# Side-chain replacements in a nanobody designed against ribosome-binding factor A

The target was ribosome-binding factor A from the Patescibacteria group, a bacterial protein that helps the small ribosomal subunit mature.

Target sequence, possibly a single domain: MIEDNKKREKTITLLKEIAGNFIRFEVDPKYMVTVHNVNVSDSGRKVKYGISVFPKDKEKETLTLLSKKRGEMKKYMKEKTRLGILPHITFEADKSWELEMRIDELLK

Starting nanobody (VHH): QVQLQESGGGLVQAGGSLRLSCAVSGITFRYYYFYWYRQAPGKQRELVAIINTYDVTFYADSAKGRFTISRDNTKNTVYLQMDNLKPEDTAVYYCNAHDIVRGYWGQGTQVTVSS

This is the structural model for those sequences.
């Protein structure tokens, strides 16, 4: 139980770091991309990344770019992990951090 | 360990100026976005300024024209120059650093502007 929770936490941390490194090289660095959360399905077959992008008007195109580069991200993930079956990866907008920190005042 | 240490706060008369500093250690400084936030007593914390990894800056309406965020990559330090200070600028000012996945907060520095 405790060992399984530590393993899950390490996996989530690793997946978050993988996404951070991948995004750093693939997205124009003048756009501020933040990975807020990683949701892994019970089976481990699906990984969902919640992100935010500033300026906000670049969010849709950034999500589209990342979705088109899913194969490259899975290749990177294979190189950096020992996952036998690579998960299906999705990226979605996460607005909770923007509301909590009131960053939306600058998006106006 | 990552440390953000704000300094440069204090008491100043309205119309005066202060420069806040945020000394940063324990991170690869150039990969981080930097923010200044402030929180007055009884109010919600509000964003004041942002500087991205390319030194592009963004300001809240309350700060535009009076405040300037900058950074020095050789000193690993972020600055907030505050000019023409008003009593409503009285608050604790916080430095925040965030890369794509990780964020860190400083402890804050008090700015008090008397009329």
């Amino acid at each position: 139980m405790i060992e399984d929770n530590k393993k899950r936490e390490k996996t989530i941390t690793l997946l978050k770091e993988i996404a951070g490194n991948f995004i750093r090289f693939e997205v124009d660095p003048k756009y501020m991309v933040t990975v807020h959360n990683v949701n892994v399905s019970d089976s481990g077959r699906k990984v969902k990344y919640g992100i935010s992008v500033f300026p906000k008007d670049k969010e849709k195109e950034t999500l589209t770019l990342l979705s088109k580069k899913r194969g490259e991200m899975k290749k990177y993930m294979k190189e950096k992990t020992r996952l036998g079956i690579l998960p299906h990866i999705t990226f979605e907008a996460d607005k909770s951090w923007e509301l909590e920190m009131r960053i939306d005042e600058l998006l106006k | 360990q990552v440390q953000l240490q704000e300094s440069g706060g204090g008491l100043v008369q309205a119309g005066g100026s202060l420069r806040l500093s945020c000394a940063v250690s324990g991170i690869t400084f150039r990969y981080y976005y930097f923010y200044w936030y402030r929180q007055a007593p009884g109010k919600q914390r509000e964003l004041v300024a942002i500087i991205n990894t390319y030194d592009v800056t963004f300001y809240a309406d309350s700060a535009k024209g009076r405040f300037t965020i900058s950074r020095d990559n050789t000193k690993n330090t972020v600055y907030l120059q505050m000019d023409n200070l008003k009593p409503e600028d009285t608050a604790v000012y916080y430095c925040n650093a965030h890369d794509i996945v990780r964020g860190y907060w400083g402890q804050g520095t008090q700015v008090t502007v008397s009329s």

Residues were numbered sequentially along each chain, not by an antibody scheme. The site on the target included a helical stretch (K16, E17, G20, N21, I23, R24), a loop (P29, K30) and the strand after it (M32 to V35). It extended to F54, P55 and a largely helical segment near the C-terminus (W97, M101, R102, I103, L106).

All structures and outcomes here came from computational prediction, and none was measured in a laboratory. Each mutant was compared with the template, meaning the best design up to that point. Replacements always refer to the binder.

## 1. Y33W

Y33W in CDR1 had a positive predicted effect. The tyrosine had rested on target M32 and hydrogen-bonded to the backbone of target V33. Tryptophan gave up that bond but lay against both residues. Its larger indole ring probably covered this nonpolar part of the strand well enough to outweigh the loss. This mutant became the template.

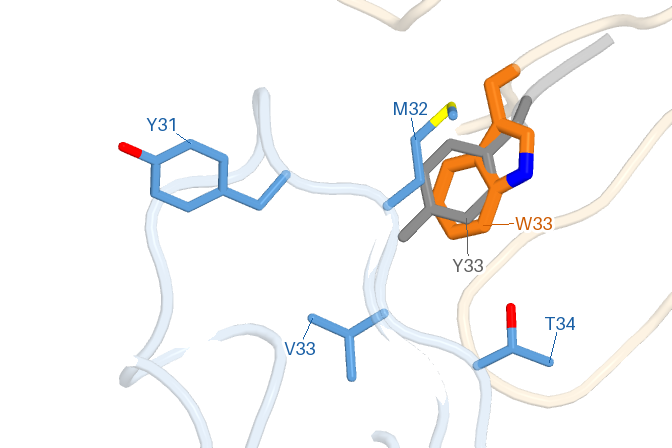
Y33W beside target Y31, M32, V33 and T34, with the old side chain in gray, the new one in orange and target residues in blue. These views use one predicted model apiece and draw its polar contacts as dashes; the description keeps to bonds found in a majority of the models.

## 2. I50N

The predicted effect of I50N in CDR2 was strongly negative. Isoleucine had sat against target M32 and F54, whereas the mutant could not be placed on the target with confidence. A polar amide was probably a poor match for these two hydrophobic side chains, which offered it little to hydrogen-bond with. I50 was retained.

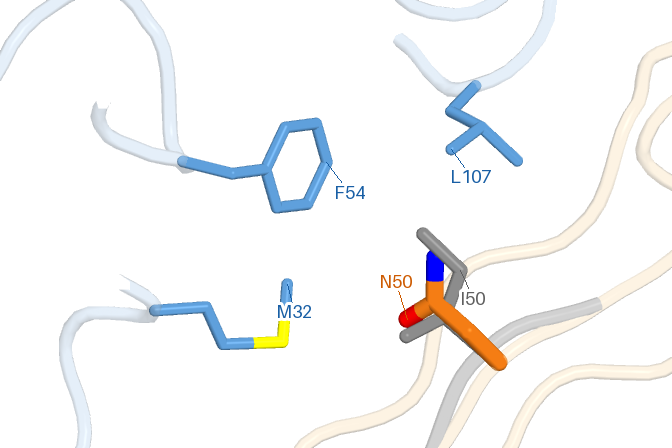
I50N, superimposed on the template's pose, with target M32, F54 and L107.

## 3. H98Q

Replacing H98 in CDR3 (H98Q) had a negative predicted effect. Histidine had only grazed target T34. Glutamine leaned on target W97 instead, and binder I100 gained contact with target V33. These changes did not explain the decline, and the template kept its histidine.

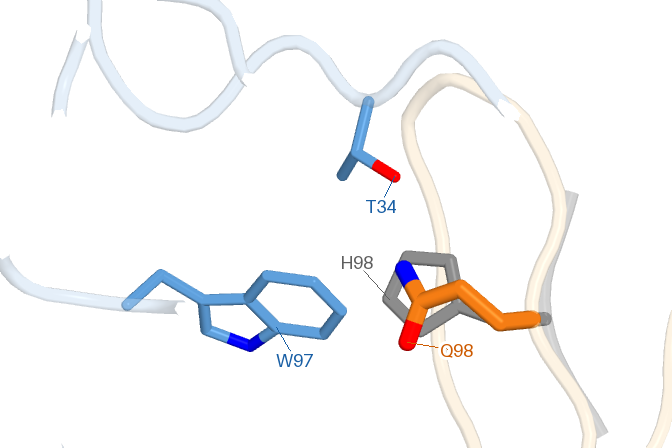
H98Q with target T34 and W97.

## 4. F58Y + I100T

For F58Y + I100T, the predicted effect was positive. In CDR2, Y58 preserved the phenylalanine's contacts with target F54 and P55 but not with L107. In CDR3, I100 had lain against target G20, I23 and R24. Threonine kept the G20 contact and added a hydrogen bond to that residue's backbone, while the main-chain bond to target V35 persisted. Binder V101 lost touch with V35.

A small hydroxyl-bearing side chain may have suited the helix at G20, where the lack of a side chain leaves the backbone accessible. The two replacements could not be credited separately, however, and both entered the template.

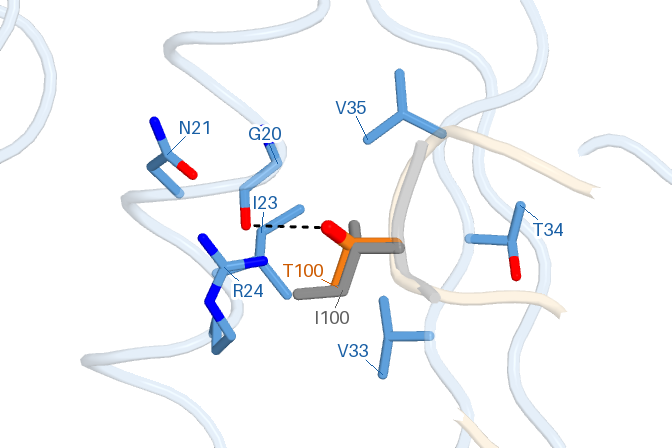
I100T among target G20, I23, R24 and the strand from V33 to V35.

## 5. Y54F

Y54F in CDR2 was negative in its predicted effect. Tyrosine had contacted target P29, and phenylalanine reached both P29 and K30, while binder Y31 lost its contact with target R24. Since the replacement removed only a hydroxyl, this position beside the target loop may have preferred a polar tip. It was not carried forward.

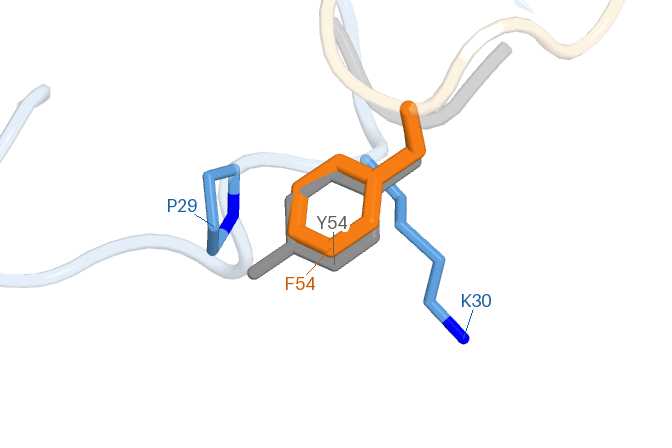
Y54F next to target P29 and K30.

## 6. H98Q

H98Q, now made on the template containing Y58 and T100, again gave a negative predicted effect. Here histidine was seated against both target T34 and W97, and glutamine only brushed them. The flat imidazole may have fitted this space better than a flexible amide, although the contacts in mutant 3 had shown no such advantage. H98 stayed.

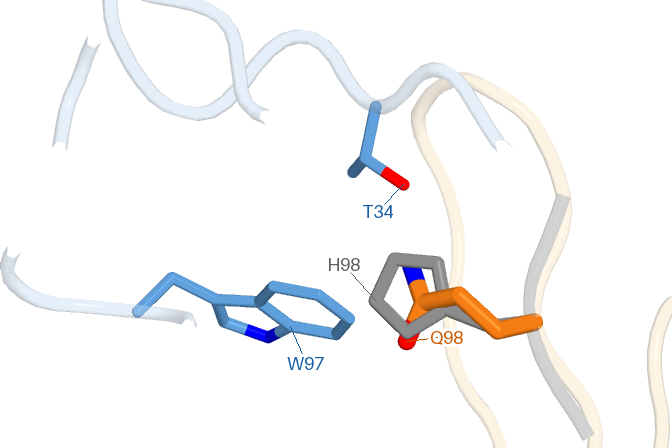
H98Q in the updated template, with target T34 and W97.

## 7. Y35R + N96T

Together, Y35R + N96T had a large negative predicted effect. Y35 in CDR1 had lain against target M32 and I103, and N96 in CDR3 had made marginal contact with target M101. The mutant yielded no reliable binding pose. Placing a charged arginine among hydrophobic residues was a plausible cause, but a contribution from T96 could not be excluded. Neither replacement was kept.

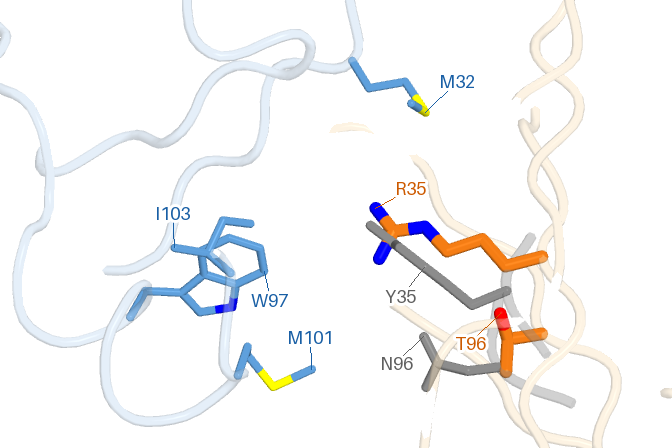
Y35R + N96T with target M32, W97, M101 and I103.

## 8. Y58S + Y59S

The CDR2 pair Y58S + Y59S produced a sharply negative predicted effect. Y58 had covered target F54 and P55, while Y59 only skimmed target L106. Neither serine maintained contact with the target. The loss of the ring at 58 probably mattered more, given its fuller contact, though the pair was not separated. Both tyrosines remained in the template.

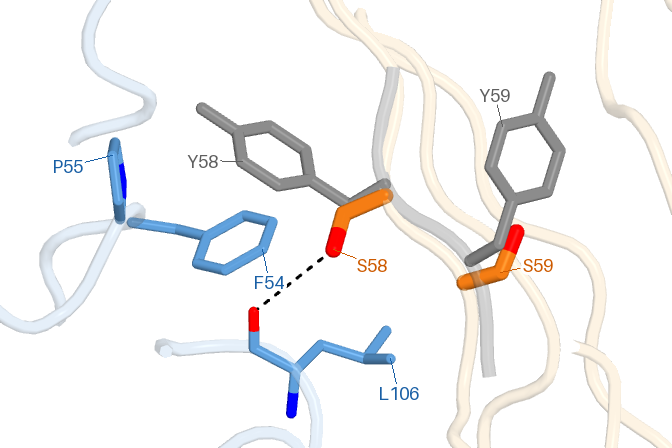
Y58S + Y59S with target F54, P55 and L106.

## 9. V101L

With V101L in CDR3, the predicted effect was neutral. Valine had contacted target K16, and the longer leucine also reached E17 and G20. Binder D99 gained a backbone hydrogen bond with target T34. The additional contacts brought no clear benefit, perhaps because this charged stretch of helix offered little reward for more hydrocarbon. The template kept V101.

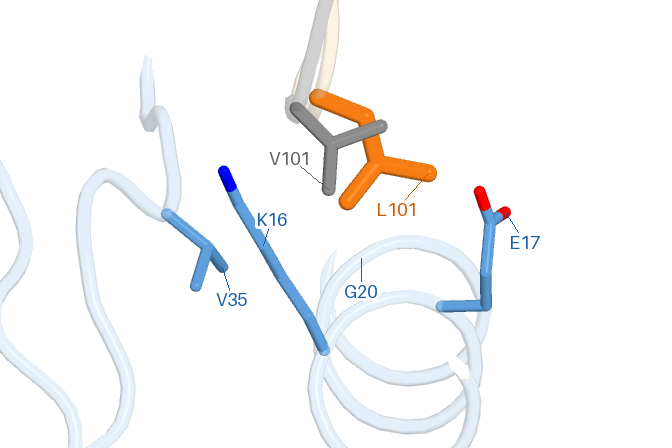
V101L with target K16, E17, G20 and V35.

## 10. N52Y

A strongly negative predicted effect followed N52Y in CDR2. Asparagine had hydrogen-bonded to the backbone of target K30 while resting on target M32. With tyrosine, the position of the binder became uncertain. The bulky ring probably could neither fit the space nor reproduce the short amide's bond, and the mutant was set aside.

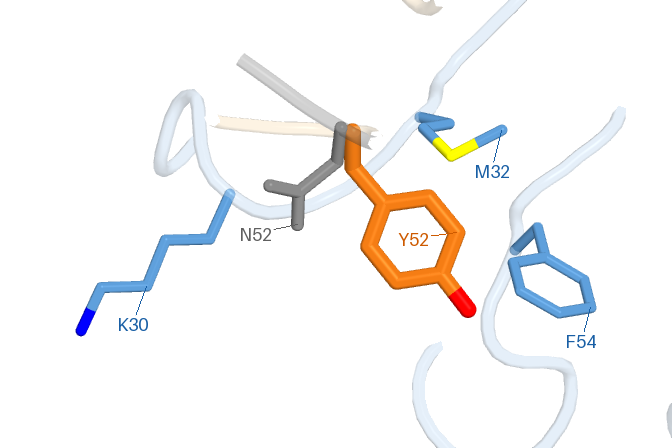
N52Y, overlaid on the template's pose, with target K30, M32 and F54.

## 11. Y35L

Y35L in CDR1 made essentially no difference to the prediction. Tyrosine had contacted target M32 and I103, whereas leucine retained only a faint contact with I103. The aromatic ring therefore appeared dispensable, at least when another uncharged, hydrophobic side chain took its place. The template was unchanged.

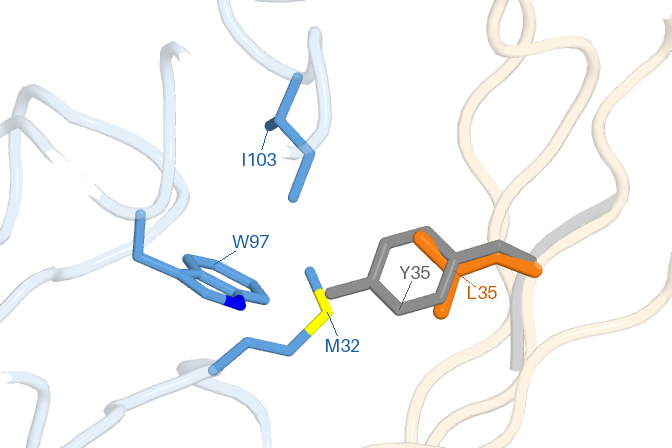
Y35L with target M32, W97 and I103.

## 12. N52S + D99E

The combined predicted effect of N52S + D99E was negative. In CDR2, serine lost the asparagine's hydrogen bond to target K30 and its contact with target M32. In CDR3, glutamate preserved the aspartate's salt bridge to target R24.

The pose also shifted. Binder W33 left target V33 for target Y31 and F54, binder H98 replaced binder Y35 against M32, and binder Y31 lost R24. Either the missing anchor at 52 or the longer acid at 99 could have caused the movement. Neither was adopted.

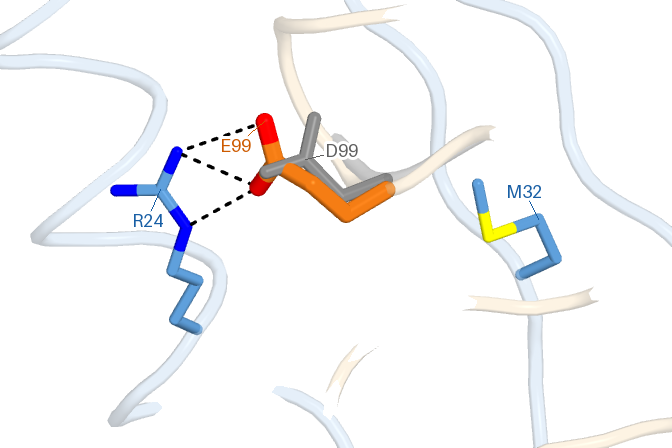
D99E with target R24 and M32.

## 13. D99V + V101I

D99V + V101I, both in CDR3, had a markedly negative predicted effect. D99 had formed the salt bridge with target R24, and V101 had contacted target K16, but no dependable pose emerged for the mutant. Removal of the charge was the likelier cause, because position 101 had tolerated leucine, although isoleucine was not tested alone. The template stood.

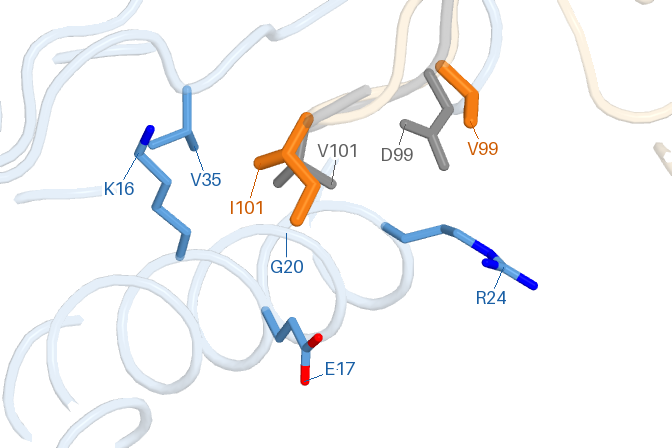
D99V + V101I with target K16, E17, G20, R24 and V35.

## 14. Y54E

The predicted effect of Y54E in CDR2 was positive. Glutamate kept the tyrosine's contact with target P29 and extended to K30. Binder T100 gained contact with target I23, and binder Y35 lost target M32.

Phenylalanine had reached the same two loop residues with the opposite outcome, so the difference probably lay in polarity. A negative charge near K30 may have helped, though no salt bridge was modelled. This mutant became the template.

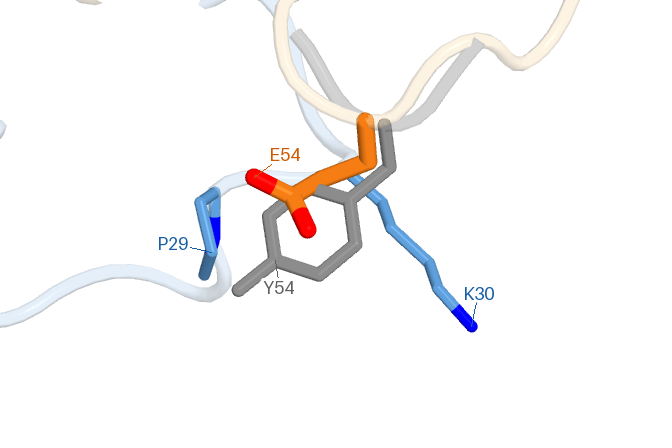
Y54E next to target P29 and K30.

## 15. T100S

Shortening T100 in CDR3 (T100S) gave a negative predicted effect. Serine kept the main-chain bond to target V35, but its other hydrogen bond moved from the backbone of target G20 to that of V33, and the packing against G20 and I23 disappeared. Binder W33 and H98 lost target V33 and T34, respectively, while binder Y35 regained target M32. Threonine's methyl group probably both filled space and oriented the hydroxyl toward the helix. T100 was retained.

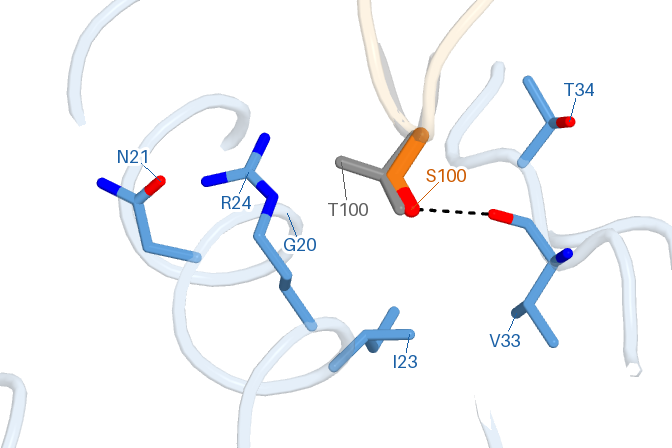
T100S among target G20, I23, R24, V33 and T34.

## 16. W33Y

For the CDR1 reversion W33Y, the predicted effect was strongly negative. Tyrosine restored the hydrogen bond to the backbone of target V33 and stayed on target M32, but lost the tryptophan's packing against V33. Binder T100 also lost target I23, while binder Y35 regained M32. As in mutant 1, the larger ring seemed to be worth more than the hydrogen bond, and W33 stayed.

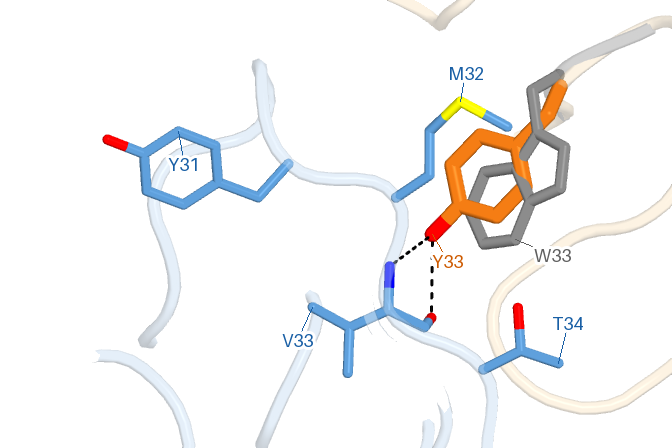
W33Y beside target Y31, M32, V33 and T34.

## 17. Y31W

Y31W in CDR1 had no appreciable predicted effect. Both rings lay against target R24, and binder Y35 recovered its contact with target M32. Either aromatic side chain apparently served alongside the arginine, and the larger one reached no new partner. The template kept its tyrosine.

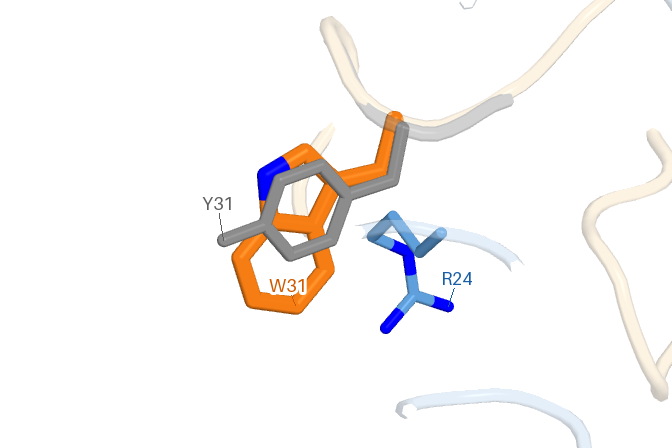
Y31W against target R24.

## 18. W33Y + T100I

The double reversion W33Y + T100I had a large negative predicted effect. Y33 contacted target M32 and V33 and bonded to the V33 backbone. I100 kept the main-chain bond to target V35 and added target R24 and V33 to the threonine's contacts with G20 and I23, but lost the hydrogen bond to G20. Binder Y35 gained M32, and binder H98 lost target T34.

The broader contacts did not rescue the mutant. W33Y alone had already been strongly negative, so the share due to isoleucine remained unclear. Neither reversion was kept.

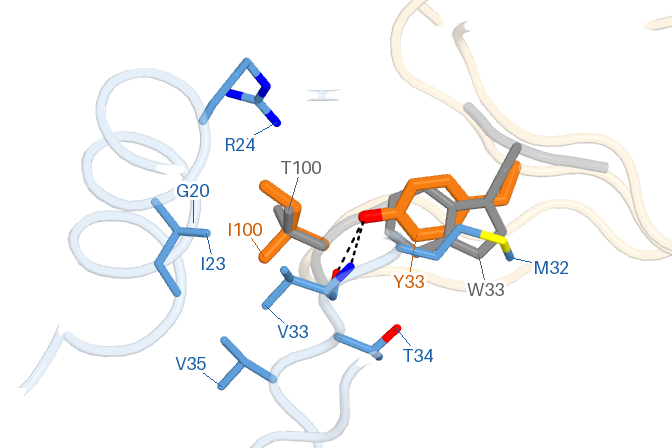
W33Y + T100I with target G20, I23, R24 and the strand from M32 to V35.

## The final design and what the target favored

The best design was mutant 14, which carried Y33W + Y54E + F58Y + I100T. It was predicted to be far better than the starting nanobody, and its interface was modelled with confidence.

Final sequence: QVQLQESGGGLVQAGGSLRLSCAVSGITFRYYWFYWYRQAPGKQRELVAIINTEDVTYYADSAKGRFTISRDNTKNTVYLQMDNLKPEDTAVYYCNAHDTVRGYWGQGTQVTVSS

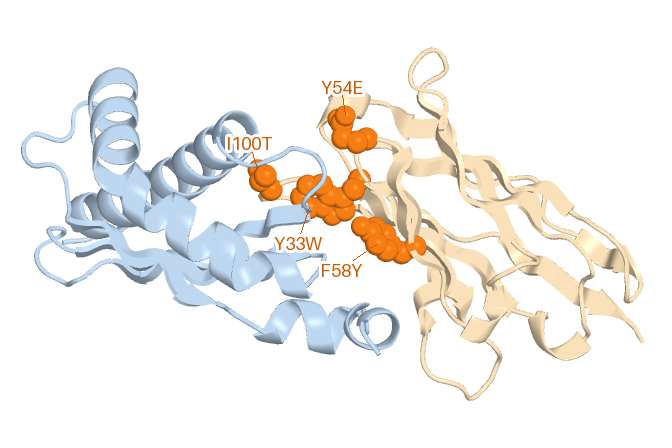
The final complex, with the target in pale blue, the binder in pale orange and the side chains that differ from the start as orange spheres.

The predictions favored hydrophobic cover over target M32, V33, F54 and P55, supplied by tryptophan at binder position 33, isoleucine at 50 and an aromatic ring at 58. They also favored well-placed polar groups: binder N52 bonded to the target K30 backbone, E54 beside the same loop, and D99 paired with target R24. Threonine at 100 combined packing with a bond to the target G20 backbone, and histidine was preferred to glutamine at 98. The preferences at 58 and 99 rested on double mutants.

Binder Y37, L47 and W105 contacted target M101, I103 and L106, and binder R102 paired with target E17, but these positions were never varied. Binder positions 31, 35 and 101 each accepted another aromatic or hydrophobic residue without gain.

The predictions argued against tyrosine at 33, asparagine at 50, a bulky ring at 52, phenylalanine at 54 and serine at 100. With less certainty about the residue responsible, they also disfavored arginine at 35, serines at 58 and 59, and loss of the acid at 99. Additional contacts alone were an unreliable guide to predicted improvement.